Q: What is the target, and where does the binder sit?

A: It is the quinol monooxygenase YgiN from Acidaminobacter. The binder, a nanobody, is modelled against a mostly helical surface.

Q: The target sequence is: MIKVVSKNQVPTENIEAFKALAAKMVEETVKEDGCIDYALFEDESNPNVLVFVETWESKAHLEAHFQAPHFKLYVPQMGELRTDKELSILKTV

The starting nanobody is: QVQLQESGGGLVQAGGSLRLSCAASGSIANVRASTWYRQAPGKQREWVATMFKNGNVIYASSVEGRFTLSRDNAKNTVYLQMNSLKPEDTAVYYCNLKKKKRDYWGQGTQVTVSS

Modelled complex:
């Protein structure tokens, strides 16, 4: 089981646009094999921090996700709307 | 270096249409993203629509179905077609282009929708 946390710094004017792309990404990603959970969250005290929290059955499923058509479509677009990204790929202890 | 000039704003009755233009002084073929923002008096600047390099377009929920973002690379121009205009659409509209590692901004064009 793999957990992924992707923190995105998003300027105020781009928050709605980022959330719109994220919604399309979530819609397709939850259909993928091995996707246990995939959702966008907002930091409770900082609306400019938007965080994907994900759970995948295995590293192999996560790697297949990186090759998905919706990943290749939406991830670069979300990159144009943010100023920074911090990615953590985590395993159980 | 790219300079942007917005045009096509003005006064229009509710339910009417306007087409905004954002003319660039250089090529827009390599633009990563083209965005329209708007700002009404006393409010924060609001995102309207973005077109990405691959042609995909996303719209703010307040304008989806009424506004259409397009571009003409031969004319180095981005367009915002605004239909079924409402008084709530009254704002200064700004064009933004992301090219290479820079953002370019126009000066804005006023849109006023009377009831």
């Amino acid at each position: 089981m793999i957990k992924v946390v992707s923190k995105n710094q998003v300027p105020t004017e781009n928050i709605e646009a980022f959330k719109a792309l994220a919604a399309k990404m979530v819609e397709e990603t939850v259909k993928e094999d091995g996707c246990i959970d995939y959702a966008l969250f907002e930091d409770e005290s900082n609306p400019n921090v938007l965080v994907f929290v994900e759970t995948w059955e295995s590293k192999a499923h996560l790697e297949a996700h990186f090759q998905a058509p919706h990943f290749k479509l939406y991830v670069p677009q979300m990159g144009e709307l943010r100023t920074d990204k911090e990615l953590s790929i985590l395993k159980t202890v | 270096q790219v300079q942007l000039q917005e045009s096509g704003g003005g006064l229009v009755q509710a339910g009417g249409s306007l087409r905004l233009s954002c003319a660039a002084s250089g090529s827009i073929a390599n633009v990563r993203a083209s965005t329209w923002y708007r700002q009404a008096p006393g409010k924060q600047r609001e995102w309207v629509a973005t077109m990405f390099k691959n042609g995909n377009v996303i719209y703010a929920s307040s304008v989806e179905g009424r506004f259409t973002l397009s571009r003409d690379n031969a004319k180095n121009t981005v367009y915002l077609q605004m239909n079924s205009l409402k008084p709530e659409d009254t704002a200064v509209y700004y064009c933004n282009l992301k090219k290479k590692k820079r953002d370019y901004w126009g000066q804005g064009t006023q849109v006023t929708v009377s009831s």

How are swaps judged?

A: Structures and outcomes alike come from computation, not from an assay. Each round is compared with the baseline, the best design so far. Numbering is sequential along each chain, not by an antibody scheme.

Q: True or false: R32Y with N54G boosts predicted affinity.

A: False; it falls sharply. The binder's Arg32, in CDR1, forms a salt bridge with target Glu80, and its Asn54, in CDR2, hydrogen-bonds to target Gln77. Tyrosine lacks the charge and glycine the side chain, but the variant has no reliable pose, and either could be responsible.

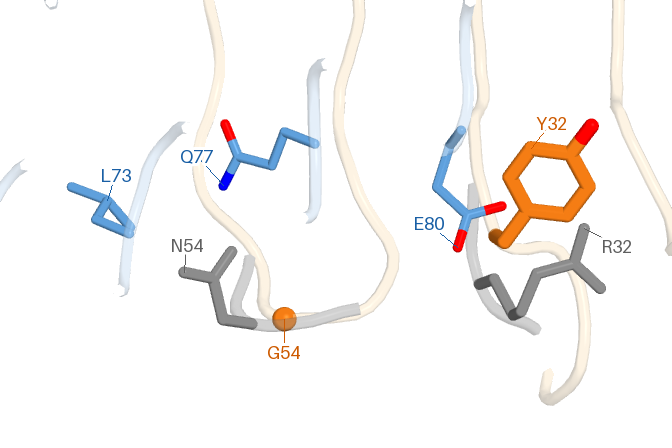
R32Y and N54G near target Leu73, Gln77 and Glu80, with old side chains gray, new ones orange and target residues blue. Dashes in these pictures mark polar contacts in a single prediction; some don't hold up in repeat predictions, and the text doesn't count them.

Q: Does R32K with F52Y leave predicted binding better or worse?

A: Far worse, with no dependable pose. The binder's Phe52, in CDR2, rests against target Leu21, Gln77, Glu80 and Leu81. A hydroxyl may suit that partly greasy patch poorly, or lysine may lack arginine's reach.

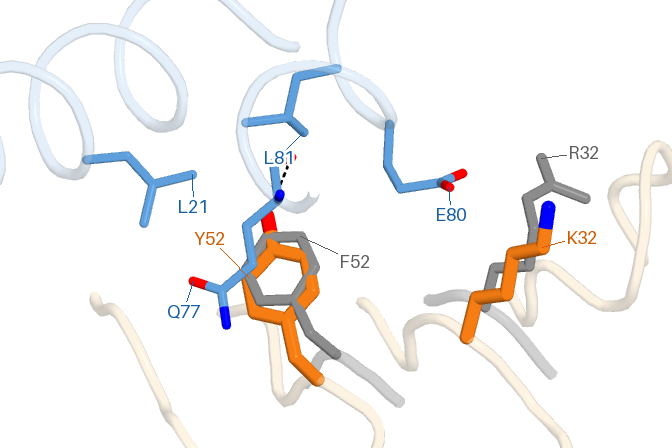
R32K and F52Y beside target Leu21, Gln77, Glu80 and Leu81.

Q: Would I regret ordering R32H with A33H?

A: Probably; predicted binding is much worse and the placement uncertain. Histidine, short and mostly neutral, is unlikely to keep the bridge to target Glu80. It may also crowd the spot where binder Ala33 only grazes that glutamate.

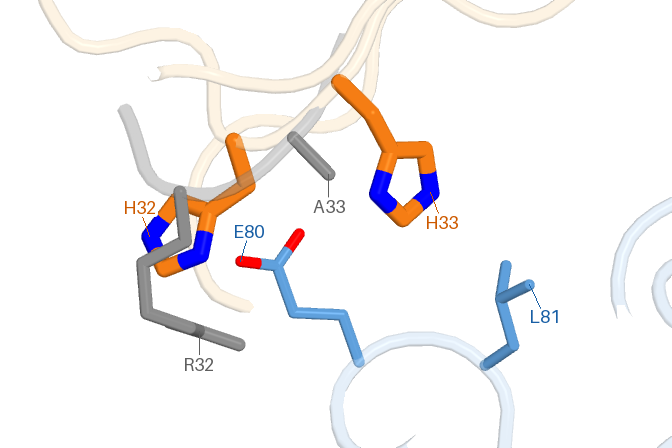
R32H and A33H beside target Glu80 and Leu81.

Q: Does F52S weaken or strengthen the modelled grip?

A: It weakens it greatly, leaving no trustworthy pose. Small, polar serine presumably cannot cover target Leu21 and Leu81 as the ring does.

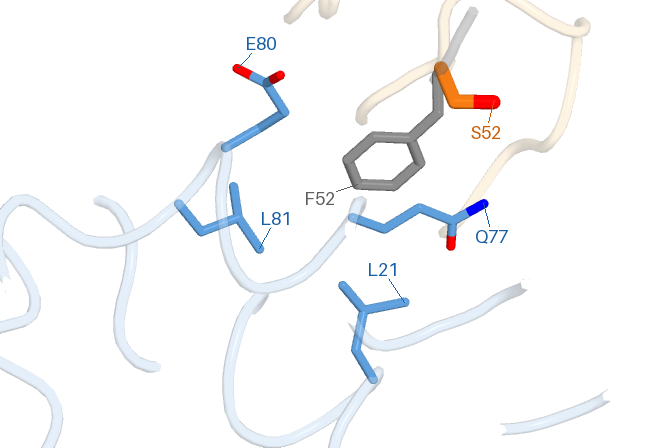
F52S with target Leu21, Gln77, Glu80 and Leu81.

Q: Is the K98Y variant expected to bind more tightly or more loosely?

A: Far more loosely. The binder's Lys98, in CDR3, lies against target Glu80. Losing a positive charge there may matter, but no settled pose shows what the tyrosine does.

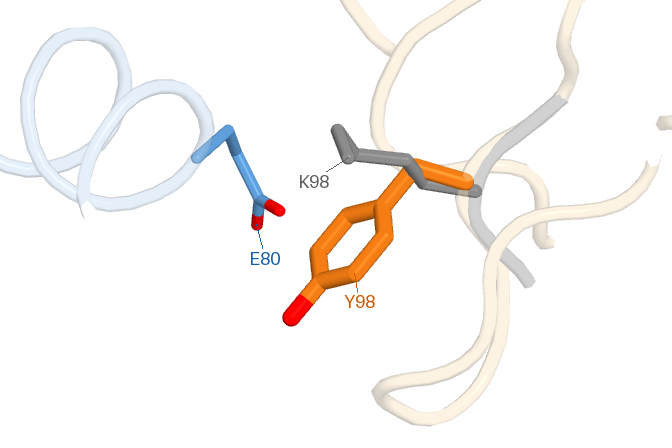
K98Y beside target Glu80.

Q: What is the impact of N54S?

A: Predicted binding strength decreases, so the starting design remains the baseline. Serine hydrogen-bonds to target Gln77 just as asparagine does, and the contacts don't explain the drop.

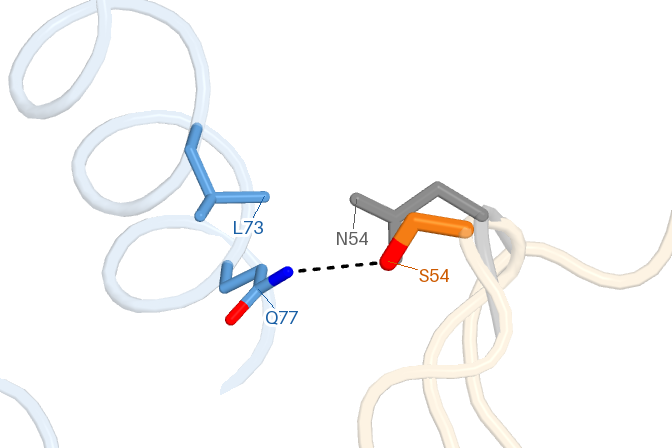
N54S near target Leu73 and Gln77.

Q: True or false: K98Y with D103S raises predicted affinity.

A: True, and both enter the baseline. The pose shifts, setting binder Tyr98 against target Pro11 and Leu81. Also in CDR3, Ser103 touches and hydrogen-bonds to target Glu13, whereas aspartate has no steady contact. Binder Arg32 gains hydrogen bonds to the target backbone at Gly79 and Glu80.

Since K98Y alone fares badly, D103S makes the difference in this background, perhaps by removing repulsion with target Glu13.

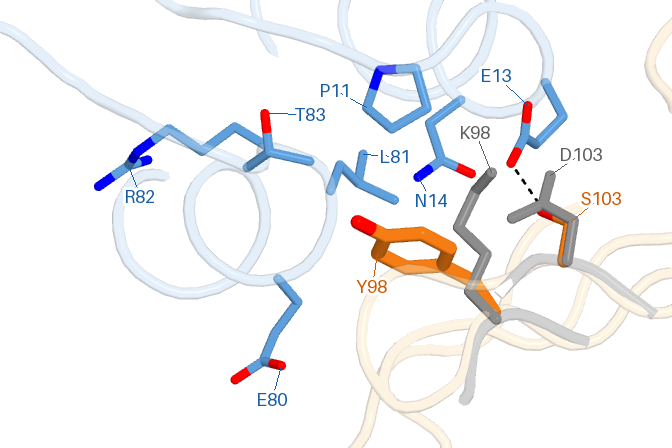
K98Y and D103S with target Pro11, Glu13, Glu80 and Leu81.

Q: Is predicted binding better or worse with N54S and S103D?

A: Far worse, without a credible pose. Binder Asn54 now only brushes target Gln77, while Ser103 bonds to target Glu13. Restoring aspartate recreates the unfavorable pairing with binder Tyr98, making it the likelier cause.

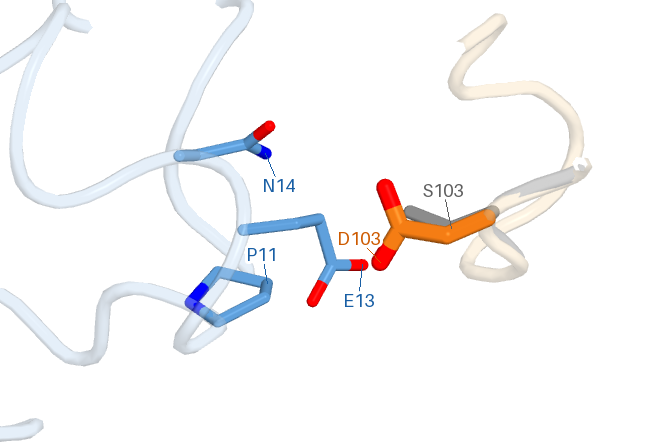
S103D near target Pro11, Glu13 and Asn14.

Q: Is F52S with Y98W an order I'd regret?

A: Probably; computed binding drops steeply and no clear pose emerges. Both original rings touch target Leu81. F52S is already costly alone in an earlier round, so this says little about tryptophan.

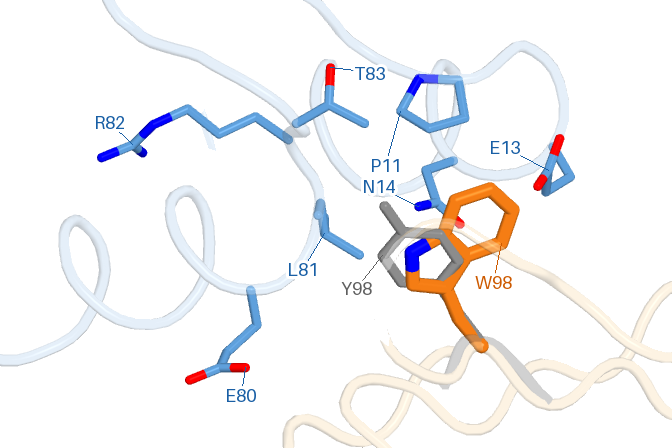
Y98W with target Pro11, Asn14, Glu80 and Leu81.

Q: Does K53R weaken or strengthen the predicted grip?

A: It strengthens it, and the swap is kept. Lysine at this CDR2 position hardly reaches target Glu80, whereas arginine forms a salt bridge. The charge is the same, so its longer reach and broad tip probably account for the gain.

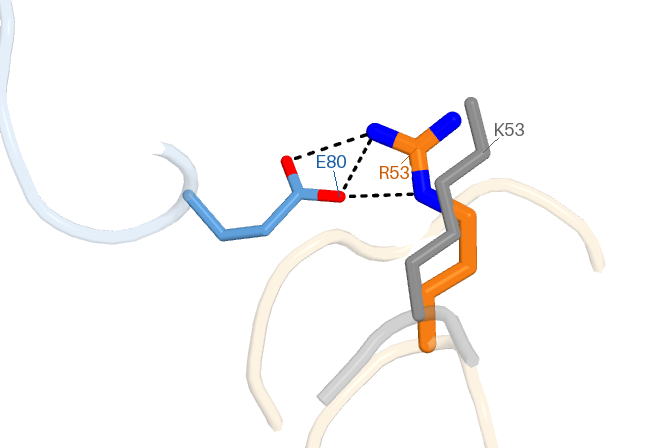
K53R beside target Glu80.

Q: Does N56Y make modelled binding tighter or looser?

A: Tighter, and it joins the baseline. This CDR2 position gives up a hydrogen bond to target Gln77 and lies against target Leu73 and Tyr74 instead. Burying that nonpolar surface plausibly outweighs the lost bond.

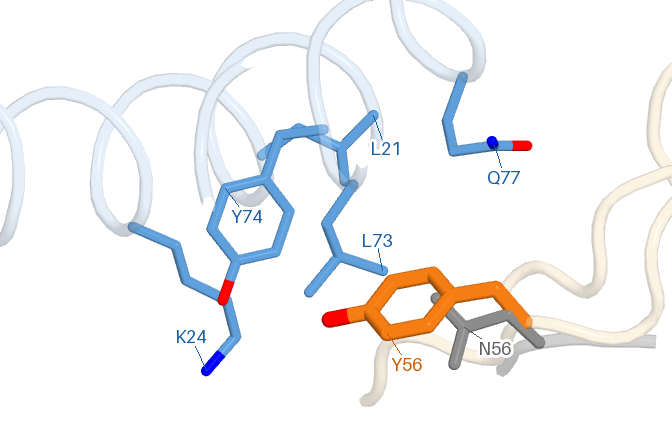
N56Y with target Leu21, Leu73, Tyr74 and Gln77.

Q: How does T50I with Y98N affect binding?

A: Predicted strength decreases sharply, and the pose is unresolved. Binder Thr50, in CDR2, sits against target Ala17, where isoleucine may be too bulky. Asparagine also removes the ring touching target Pro11, Glu80 and Leu81. Their effects can't be separated.

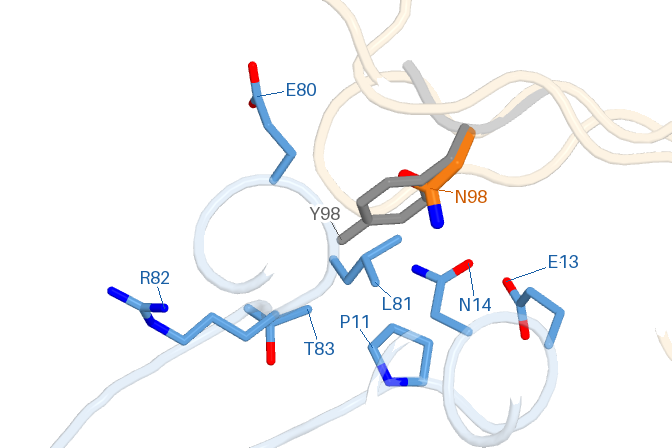
Y98N with target Pro11, Glu80 and Leu81.

Q: True or false: T50V with S103L boosts computed affinity.

A: False; it goes far down. Valine still touches target Ala17, and leucine meets target Pro11 and Glu13, but the hydrogen bond to Glu13 is gone. Placing a greasy group against that carboxylate may be costly, though both swaps remove a hydroxyl and neither is isolated.

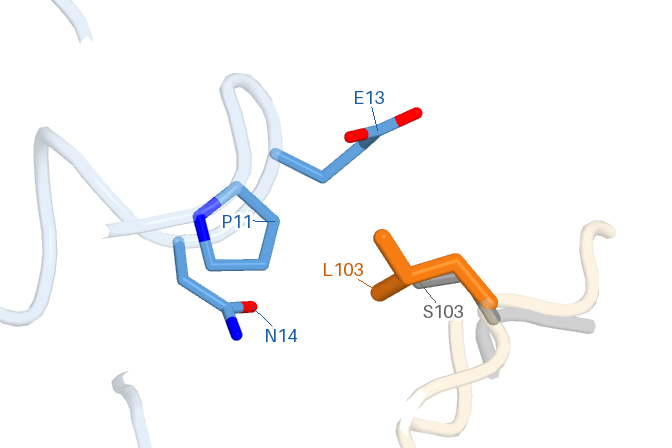
S103L near target Pro11, Glu13 and Asn14.

Q: Tell me whether Y98R does better or worse than the baseline.

A: Predicted binding is worse. Arginine gains a salt bridge and a backbone hydrogen bond with target Glu80, but abandons target Pro11 and Leu81. Binder Arg53 loses its own bridge to that glutamate, suggesting that the arginines compete.

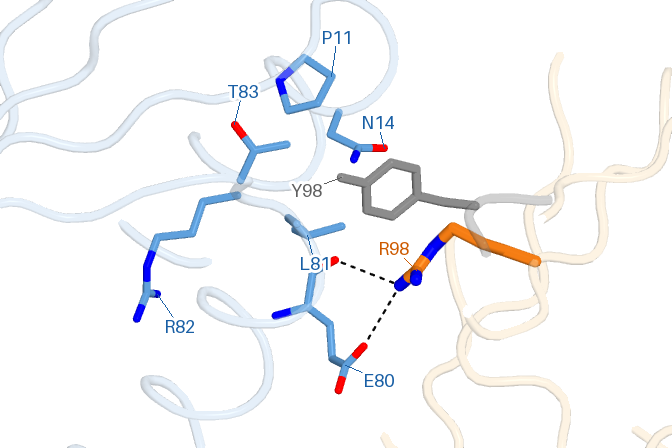
Y98R with target Pro11, Glu80 and Leu81.

Q: Would I regret ordering N54S with R102G?

A: No, predicted binding improves, and both are carried forward. Binder Ser54 hydrogen-bonds to target Gln77, which asparagine only skims, and binder Tyr56 now touches it too. Position 102, in CDR3, has no steady target contact either way, though glycine might let the loop relax. N54S alone hurts the starting design, so either the changed background or R102G could explain the gain.

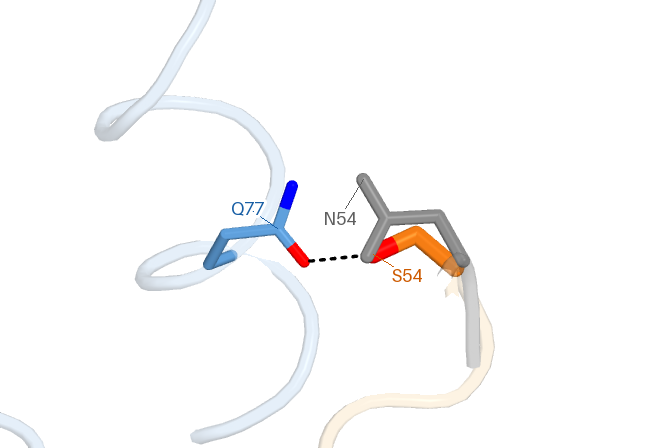
N54S beside target Gln77.

Q: Is Y98H with S103K predicted to bind more tightly or more loosely?

A: Much more loosely. Lysine forms a salt bridge with target Glu13, but histidine merely grazes target Glu80, giving up tyrosine's contacts with target Pro11, Asn14 and Leu81. Binder Arg32 also loses its bonds to the target backbone. The new bridge apparently cannot compensate.

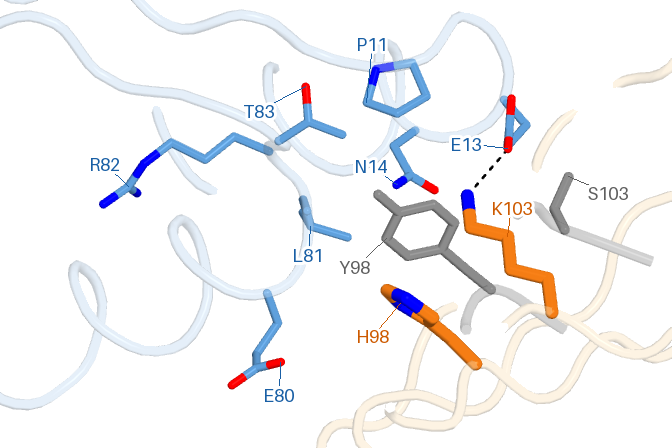
Y98H and S103K with target Pro11, Glu13, Asn14, Glu80 and Leu81.

Q: Which design is best overall?

A: The one carrying K53R, N54S, N56Y, K98Y, R102G and D103S. It is predicted to bind far better than the start, with a confidently modelled interface.

Its sequence is: QVQLQESGGGLVQAGGSLRLSCAASGSIANVRASTWYRQAPGKQREWVATMFRSGYVIYASSVEGRFTLSRDNAKNTVYLQMNSLKPEDTAVYYCNLYKKKGSYWGQGTQVTVSS

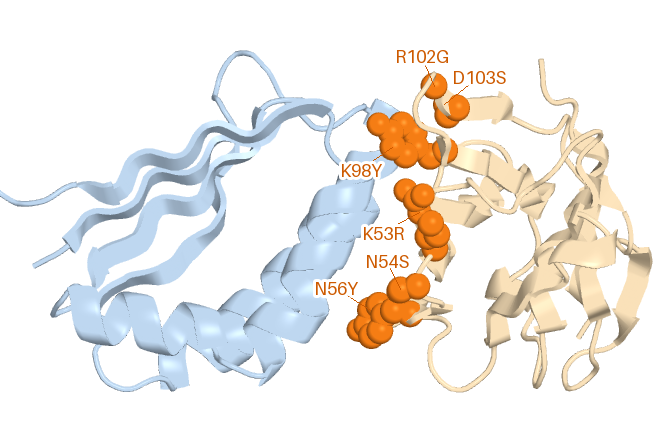
The final complex, with the target pale blue, the binder pale orange and side chains that differ from the start as orange spheres.

Q: What does this target want from a binder?

A: The predictions favor aromatic rings over its nonpolar patches: binder Phe52 on target Leu21 and Leu81, binder Tyr56 on target Leu21, Leu73 and Tyr74, and binder Tyr98 on target Pro11 and Leu81. The binder's Trp47, Thr50 and Ile58 add packing around target Ala17 and Ala20.

They also favor arginines at binder positions 32 and 53 for target Glu80, and a small, neutral hydrogen-bonding residue at 103 for target Glu13. Serine at 54 suits target Gln77, though the gain appears only alongside R102G in the later background.

They disfavor shrinking binder Phe52 to serine, pairing Tyr98 with Asp103, and trading the seated Tyr98 ring for another positive charge. Replacing Arg32, Thr50 or Ser103 also looks risky, though that evidence comes mostly from paired swaps.